TusA is a small bacterial sulfurtransferase. The site considered here combines a loop carrying a cysteine with two helical stretches, where hydrophobic side chains lie beside a run of lysines and an arginine.

Target sequence: MADQTLDTKGMNCPLPILKAKKALRSVPTGGTLEVLATDPGAVKDFAAFCRQTGNELLESNEHGGVYSFLIKHTA

The starting binder was an antibody Fv: VH: QVQLVQSGAEVKKPGSSVKVSCKASGGSSIYDVISWVRQAPGQGLEYLGWISHFSGYAKYNEKFKGRVTITADKSTSTAYMELSSLRSEDTAVYYCARSIATEDSDDLYGFYWGQGTMVTVSS VL: DVVMTQSPLSLPVTLGQPASISCRSSQSLVDKDGDSLLYWFQQRPGQSPRRLIYKASNRSSGVPDRFSGSGSGTDFTLKISRVEAEDVGVYYCMQALKFPFTFGQGTKLEIK

The two are predicted to dock like this:
Amino acid sequence: MADQTLDTKGMNCPLPILKAKKALRSVPTGGTLEVLATDPGAVKDFAAFCRQTGNELLESNEHGGVYSFLIKHTA
Amino acid sequence: QVQLVQSGAEVKKPGSSVKVSCKASGGSSIYDVISWVRQAPGQGLEYLGWISHFSGYAKYNEKFKGRVTITADKSTSTAYMELSSLRSEDTAVYYCARSIATEDSDDLYGFYWGQGTMVTVSS
Amino acid sequence: DVVMTQSPLSLPVTLGQPASISCRSSQSLVDKDGDSLLYWFQQRPGQSPRRLIYKASNRSSGVPDRFSGSGSGTDFTLKISRVEAEDVGVYYCMQALKFPFTFGQGTKLEIK
């Protein structure tokens, strides 16, 4: 269970990663953020976001047109 | 200051291709989106597509499916729009537009615009 | 695609008088956060477009306060409280809720 869930379904890229970056400020170091999105571009965006910021992408799944990302906030 | 400088005007024959460049300078956001919009002479604005300069993900207006390719080169901070199988109705000014967004400002597209590139398609 | 309809298409205005431009969308532009994803652009003669208003009512940086946007959902208005000579140009609304993003036809503002 993630410490926070951020729902960005229906939003166009790059809004999901911008909102996720903001939401991570409320997630303690070592904590997790779940993000939901429907824009297929979110898959590439969150992979690049986690790689470039040093946060860990624990899960990246798709079910029924909804993409879910589990991100660990690292310091 | 943020500036977008586009490549120069082009005169092309029907059936050929054109590739317009858009070099970004200034600004510090890594979450850039570059949009491409065109304006036929005396007409309004028409959206072609966009690219996440950050991730390389591009999205295209279905009207141009198969003819438009949008790419980016992070090393030169330059985006490209290539339009193939040119027709006379593709004569237009082609603009790039940039959004510089942060987690504290979720402004949407079209914040800064390039100077435009006139593409003329004639026999 | 979402259809954006502007009125009027031609707007002659006396210097110093107010101007008002209407924009309607074929569907609601409200996102799940309650924001209306409607944008206004100004294109002066011979220039690139410039963003005036984002999310229906927020003025972009450097835009004079005589410009204001209002509306929600499907009906939106751009107002200029006192038209100045530099305001001559074409004004476009744009929706950014559904891709492809789409523009209104434009409203040509002229000094009469």

All structures were computed rather than measured, so read every binding effect as a prediction. Binder residues are marked HC (heavy chain) or LC (light chain), unmarked residues belong to TusA, and numbering is sequential along each chain. Each step was made on the best design so far, called the reference.

The first step was HC Tyr57Val in CDR-H2, where the tyrosine lay against Pro40 and Gly41. Predicted affinity for the variant went down, and the mutation was dropped. Valine touched only Lys44, probably being too short to cover the start of that helix.

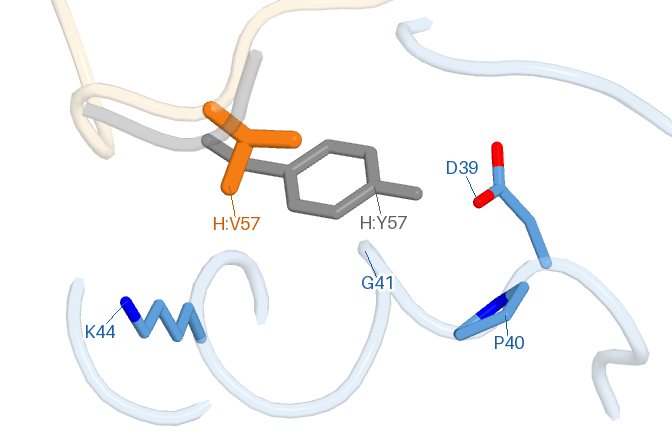
HC Tyr57Val near Pro40, Gly41 and Lys44, with the old side chain gray, the new one orange and target residues blue. The close-ups each come from a single predicted structure, whose polar contacts are dashed; the text follows the consensus of the predictions, so the two can differ.

Next, HC Phe54Leu in CDR-H2 was paired with HC Leu108Thr in CDR-H3. The phenylalanine had touched Ile17 and Ala48, and the leucine Leu15. The predicted outcome was a gain, and the pair became the reference. HC Leu54 kept both contacts and added Asp45 and Phe49, while HC Thr108 stayed on Leu15. A branched side chain may fit between the helices better than a flat ring, though this step alone could not divide the credit.

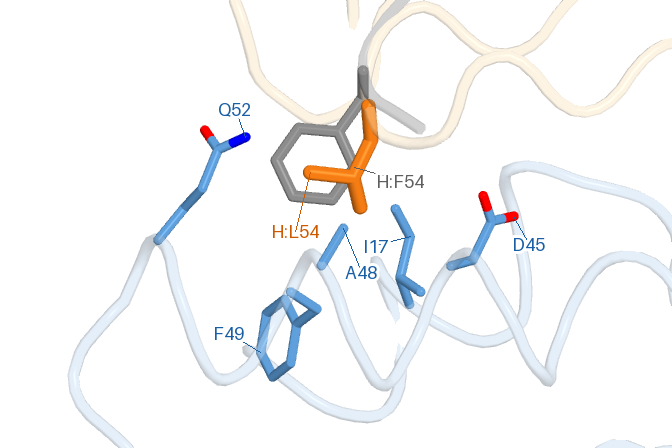
HC Phe54Leu among Ile17, Asp45, Ala48 and Phe49.

HC Tyr31Lys in CDR-H1 came with HC Tyr57Asn. The first tyrosine had rested on Ile17, Leu18 and Lys21, the second on Pro40 and Gly41. With both mutations in place, predicted binding fell sharply, and neither was kept. The new residues could not be placed reliably. Losing two rings and bringing a positive charge toward Lys21 were plausible causes.

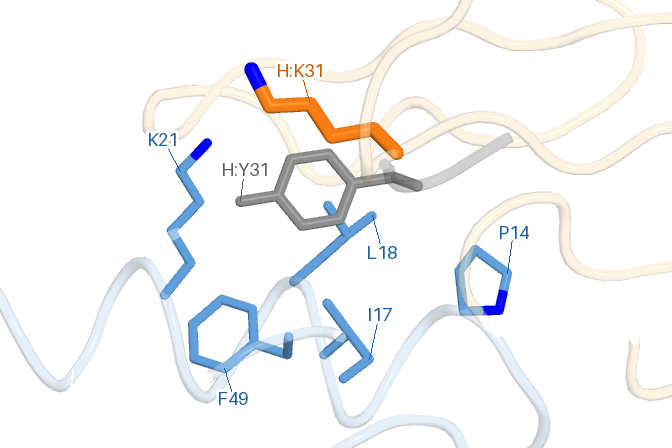
HC Tyr31Lys beside Ile17, Leu18, Lys21 and Phe49.

HC Tyr57Ile again replaced the ring over Pro40 and Gly41. It lowered predicted affinity and was discarded. Like valine, isoleucine met only Lys44, suggesting that hydrophobicity could not substitute for the ring's shape and reach.

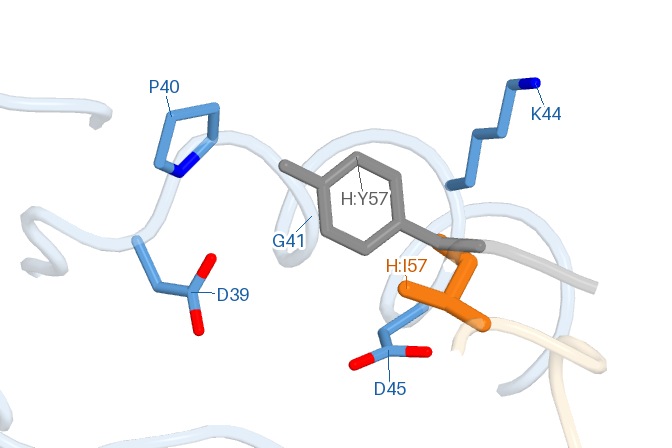
HC Tyr57Ile near Pro40, Gly41 and Lys44.

HC Ile30Thr changed a CDR-H1 residue that leaned on Gln52. When it was introduced, modelled binding improved, and it was carried forward. Threonine still touched Gln52 and may have been a better neighbor for that polar amide. Elsewhere, HC Tyr57 reached Lys44, and HC Lys59 regained a salt bridge to Asp39 lost in the second step.

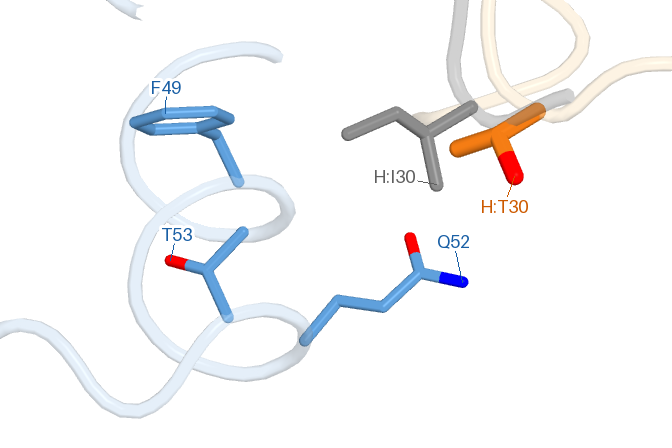
HC Ile30Thr beside Phe49, Gln52 and Thr53.

HC Ser52Lys replaced a CDR-H2 serine that hydrogen-bonded to Asp45. Predicted affinity went down steeply, so serine stayed. The lysine had no dependable modelled position. Although its charge complements aspartate, there was probably too little room for so long a side chain.

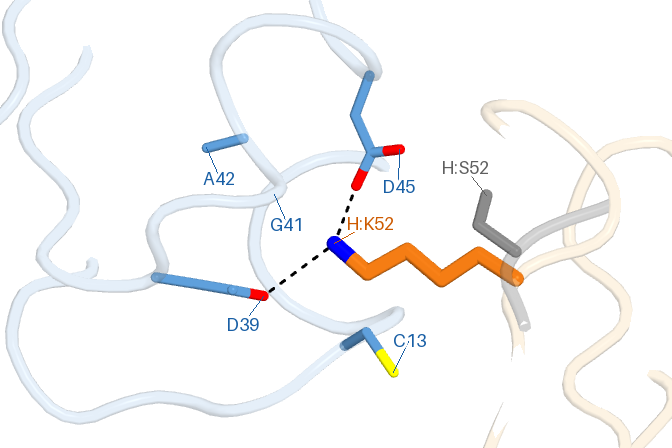
HC Ser52Lys near Cys13, Asp39 and Asp45.

HC Tyr31Phe removed the hydroxyl from a ring contacting Ile17, Leu18, Lys21 and Phe49. Against the reference, the computed result was a loss, and tyrosine was retained. Phenylalanine kept the same partners, so local contacts did not explain it. The effect may have been indirect, since HC Tyr57 left Lys44 and HC Lys59 lost its bridge to Asp39.

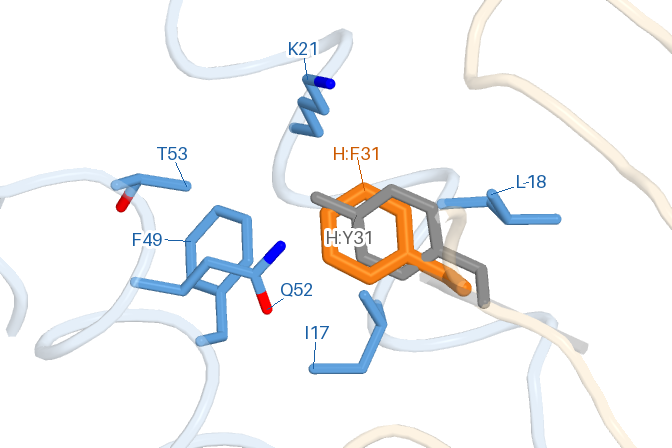
HC Tyr31Phe against Ile17, Leu18, Lys21 and Phe49.

HC Leu54Trp enlarged the residue nestled among Ile17, Asp45, Ala48 and Phe49. With tryptophan in place, predicted binding fell a long way, and the reference stood. The indole kept Ile17 and Phe49 but traded Asp45 and Ala48 for Gln52 and Thr53. Its bulk apparently displaced it, and a new backbone hydrogen bond to Gln52 did not compensate.

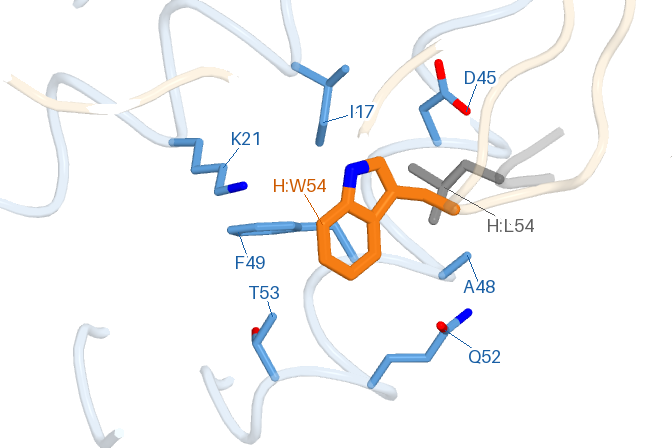
HC Leu54Trp with Ile17, Ala48, Phe49, Gln52 and Thr53.

HC Tyr57Gln was then combined with LC Asp33Arg in CDR-L1. The tyrosine had covered Pro40, Gly41 and Lys44, and the aspartate had formed a salt bridge with Lys19. Together the mutations greatly lowered predicted affinity and were dropped. Glutamine missed Pro40, while arginine lost the bridge and lay against Met11. Both the missing ring and the charge reversal near a target lysine could have contributed.

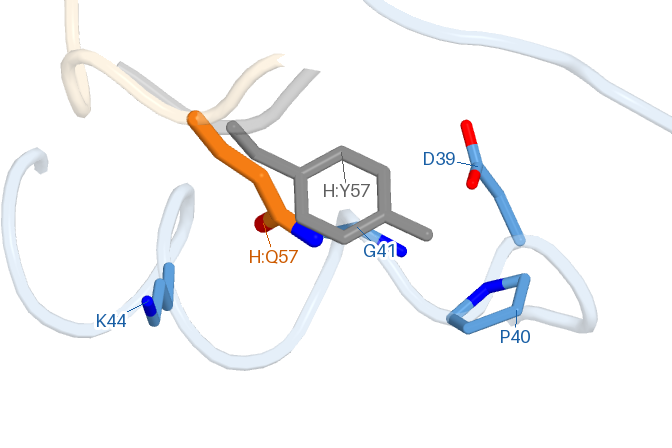
HC Tyr57Gln near Pro40, Gly41 and Lys44.

HC Leu54Phe restored the original residue where leucine touched Ile17, Asp45, Ala48 and Phe49. When the ring returned, modelled binding declined, so leucine remained. Phenylalanine missed Ile17, and HC Ser52 lost its hydrogen bond to Asp45. Because HC Thr108 was unchanged, this supported a benefit from HC Leu54 itself, probably through better fit.

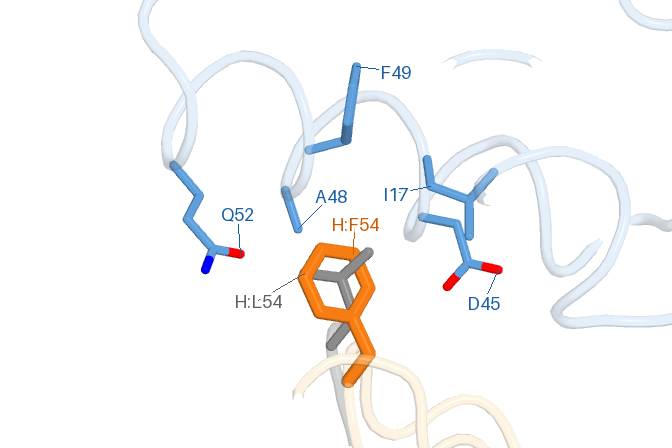
HC Leu54Phe among Ile17, Asp45, Ala48 and Phe49.

HC Ser52Val exchanged the hydroxyl bonded to Asp45 for a small nonpolar group. Predicted affinity went down, and the variant was set aside. Valine only grazed Cys13, Pro14 and Asp45, while HC Leu54 slipped off Ile17 and Asp45. Serine seemed to supply both a hydrogen bond and room for its neighbor to settle.

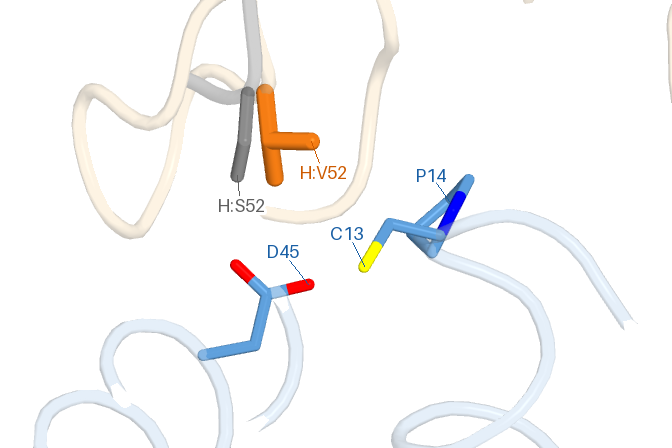
HC Ser52Val near Cys13, Pro14 and Asp45.

HC Tyr57Phe took the hydroxyl off the ring covering Pro40, Gly41 and Lys44. The predicted outcome was a wash, leaving the reference unchanged. Phenylalanine held the same contacts, although HC Lys59 lost its bridge to Asp39. Alongside the valine and isoleucine results, this suggested that the ring mattered more than the hydroxyl.

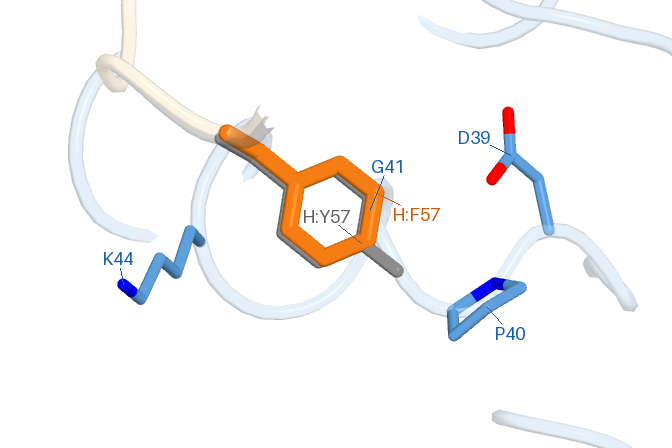
HC Tyr57Phe over Pro40, Gly41 and Lys44.

LC Lys32Ile altered a CDR-L1 lysine that touched Met11 and formed a salt bridge with Asp7, but also sat near Lys9. With isoleucine in place, predicted binding rose, making this the new reference. Isoleucine rested against Asp7, LC Asp33 picked up Met11, and HC Asp106 gained contact with Leu15 and a bridge to Lys19. Relieving repulsion from Lys9 may have outweighed the lost ion pair.

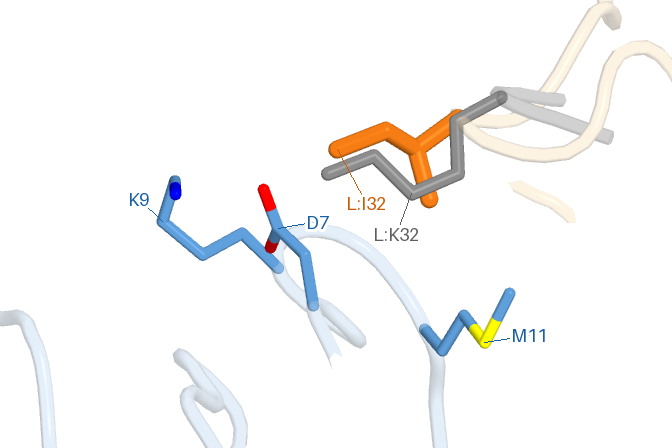
LC Lys32Ile beside Asp7, Lys9 and Met11.

HC Ile100Asp changed a CDR-H3 residue with no consistent target contact. It left predicted affinity about the same and was not adopted. Aspartate found no lasting partner either, so its charge was probably too remote to matter.

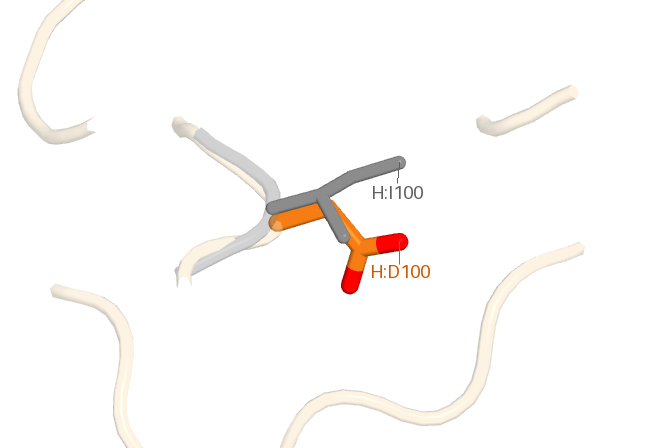
HC Ile100Asp, with no target residue close enough to be drawn.

HC Thr102Asp and HC Asp107Ser moved a negative charge within CDR-H3. The threonine had only brushed Leu18, and the aspartate had no stable target contact. When the pair was introduced, modelled binding declined, and both were dropped. The new residues were just as uninvolved, but HC Glu103 lost its packing against Lys21, and HC Asp106 against Leu15. A shift in loop shape was one possible explanation.

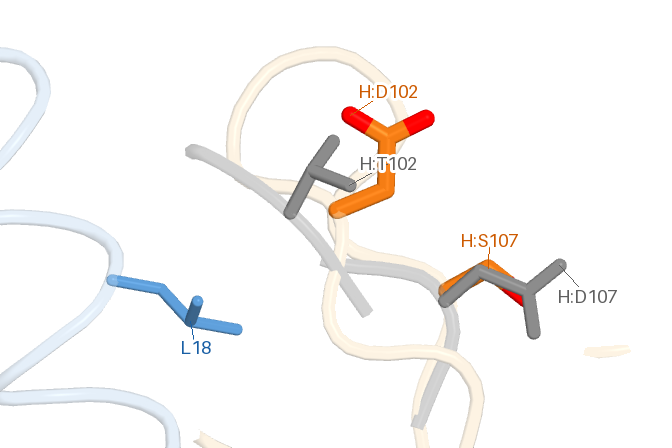
HC Thr102Asp and HC Asp107Ser, shown with Leu18.

The best design overall carried HC Ile30Thr, HC Phe54Leu, HC Leu108Thr and LC Lys32Ile. It was predicted to bind far better than the start, and its interface was modelled with confidence.

Final sequence: VH: QVQLVQSGAEVKKPGSSVKVSCKASGGSSTYDVISWVRQAPGQGLEYLGWISHLSGYAKYNEKFKGRVTITADKSTSTAYMELSSLRSEDTAVYYCARSIATEDSDDTYGFYWGQGTMVTVSS VL: DVVMTQSPLSLPVTLGQPASISCRSSQSLVDIDGDSLLYWFQQRPGQSPRRLIYKASNRSSGVPDRFSGSGSGTDFTLKISRVEAEDVGVYYCMQALKFPFTFGQGTKLEIK

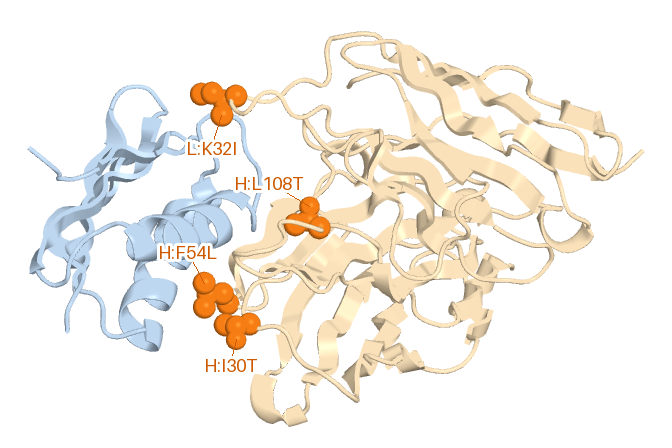
The final complex, with TusA pale blue, the binder pale orange and side chains that differ from the start as orange spheres.

Against TusA, the predictions favor closely fitted heavy-chain side chains: tyrosine at HC 31 over Ile17, Leu18 and Phe49, leucine at HC 54 between the helices, and tyrosine or phenylalanine at HC 57 across Pro40 and Gly41. They also favor serine at HC 52, which joins HC Ser55 in hydrogen bonding to Asp45, polar threonine at HC 30, and uncharged isoleucine at LC 32.

In the best model, HC Glu103, HC Asp104, HC Asp106 and LC Asp33 supplied acidic partners for Lys19, Lys21 and Arg25. HC Trp50, HC Tyr109 and LC Phe101 lined the loop from Asn12 to Pro14. None of these was varied alone, so the case for keeping them rests mainly on their contacts.

The predictions argue against rings at HC 54, lysine or valine at HC 52, nonaromatic residues at HC 57 and removing the hydroxyl at HC 31. Positive charge facing Lys9, Lys19 or Lys21 is probably also best avoided, although the evidence for the latter two came from paired mutations.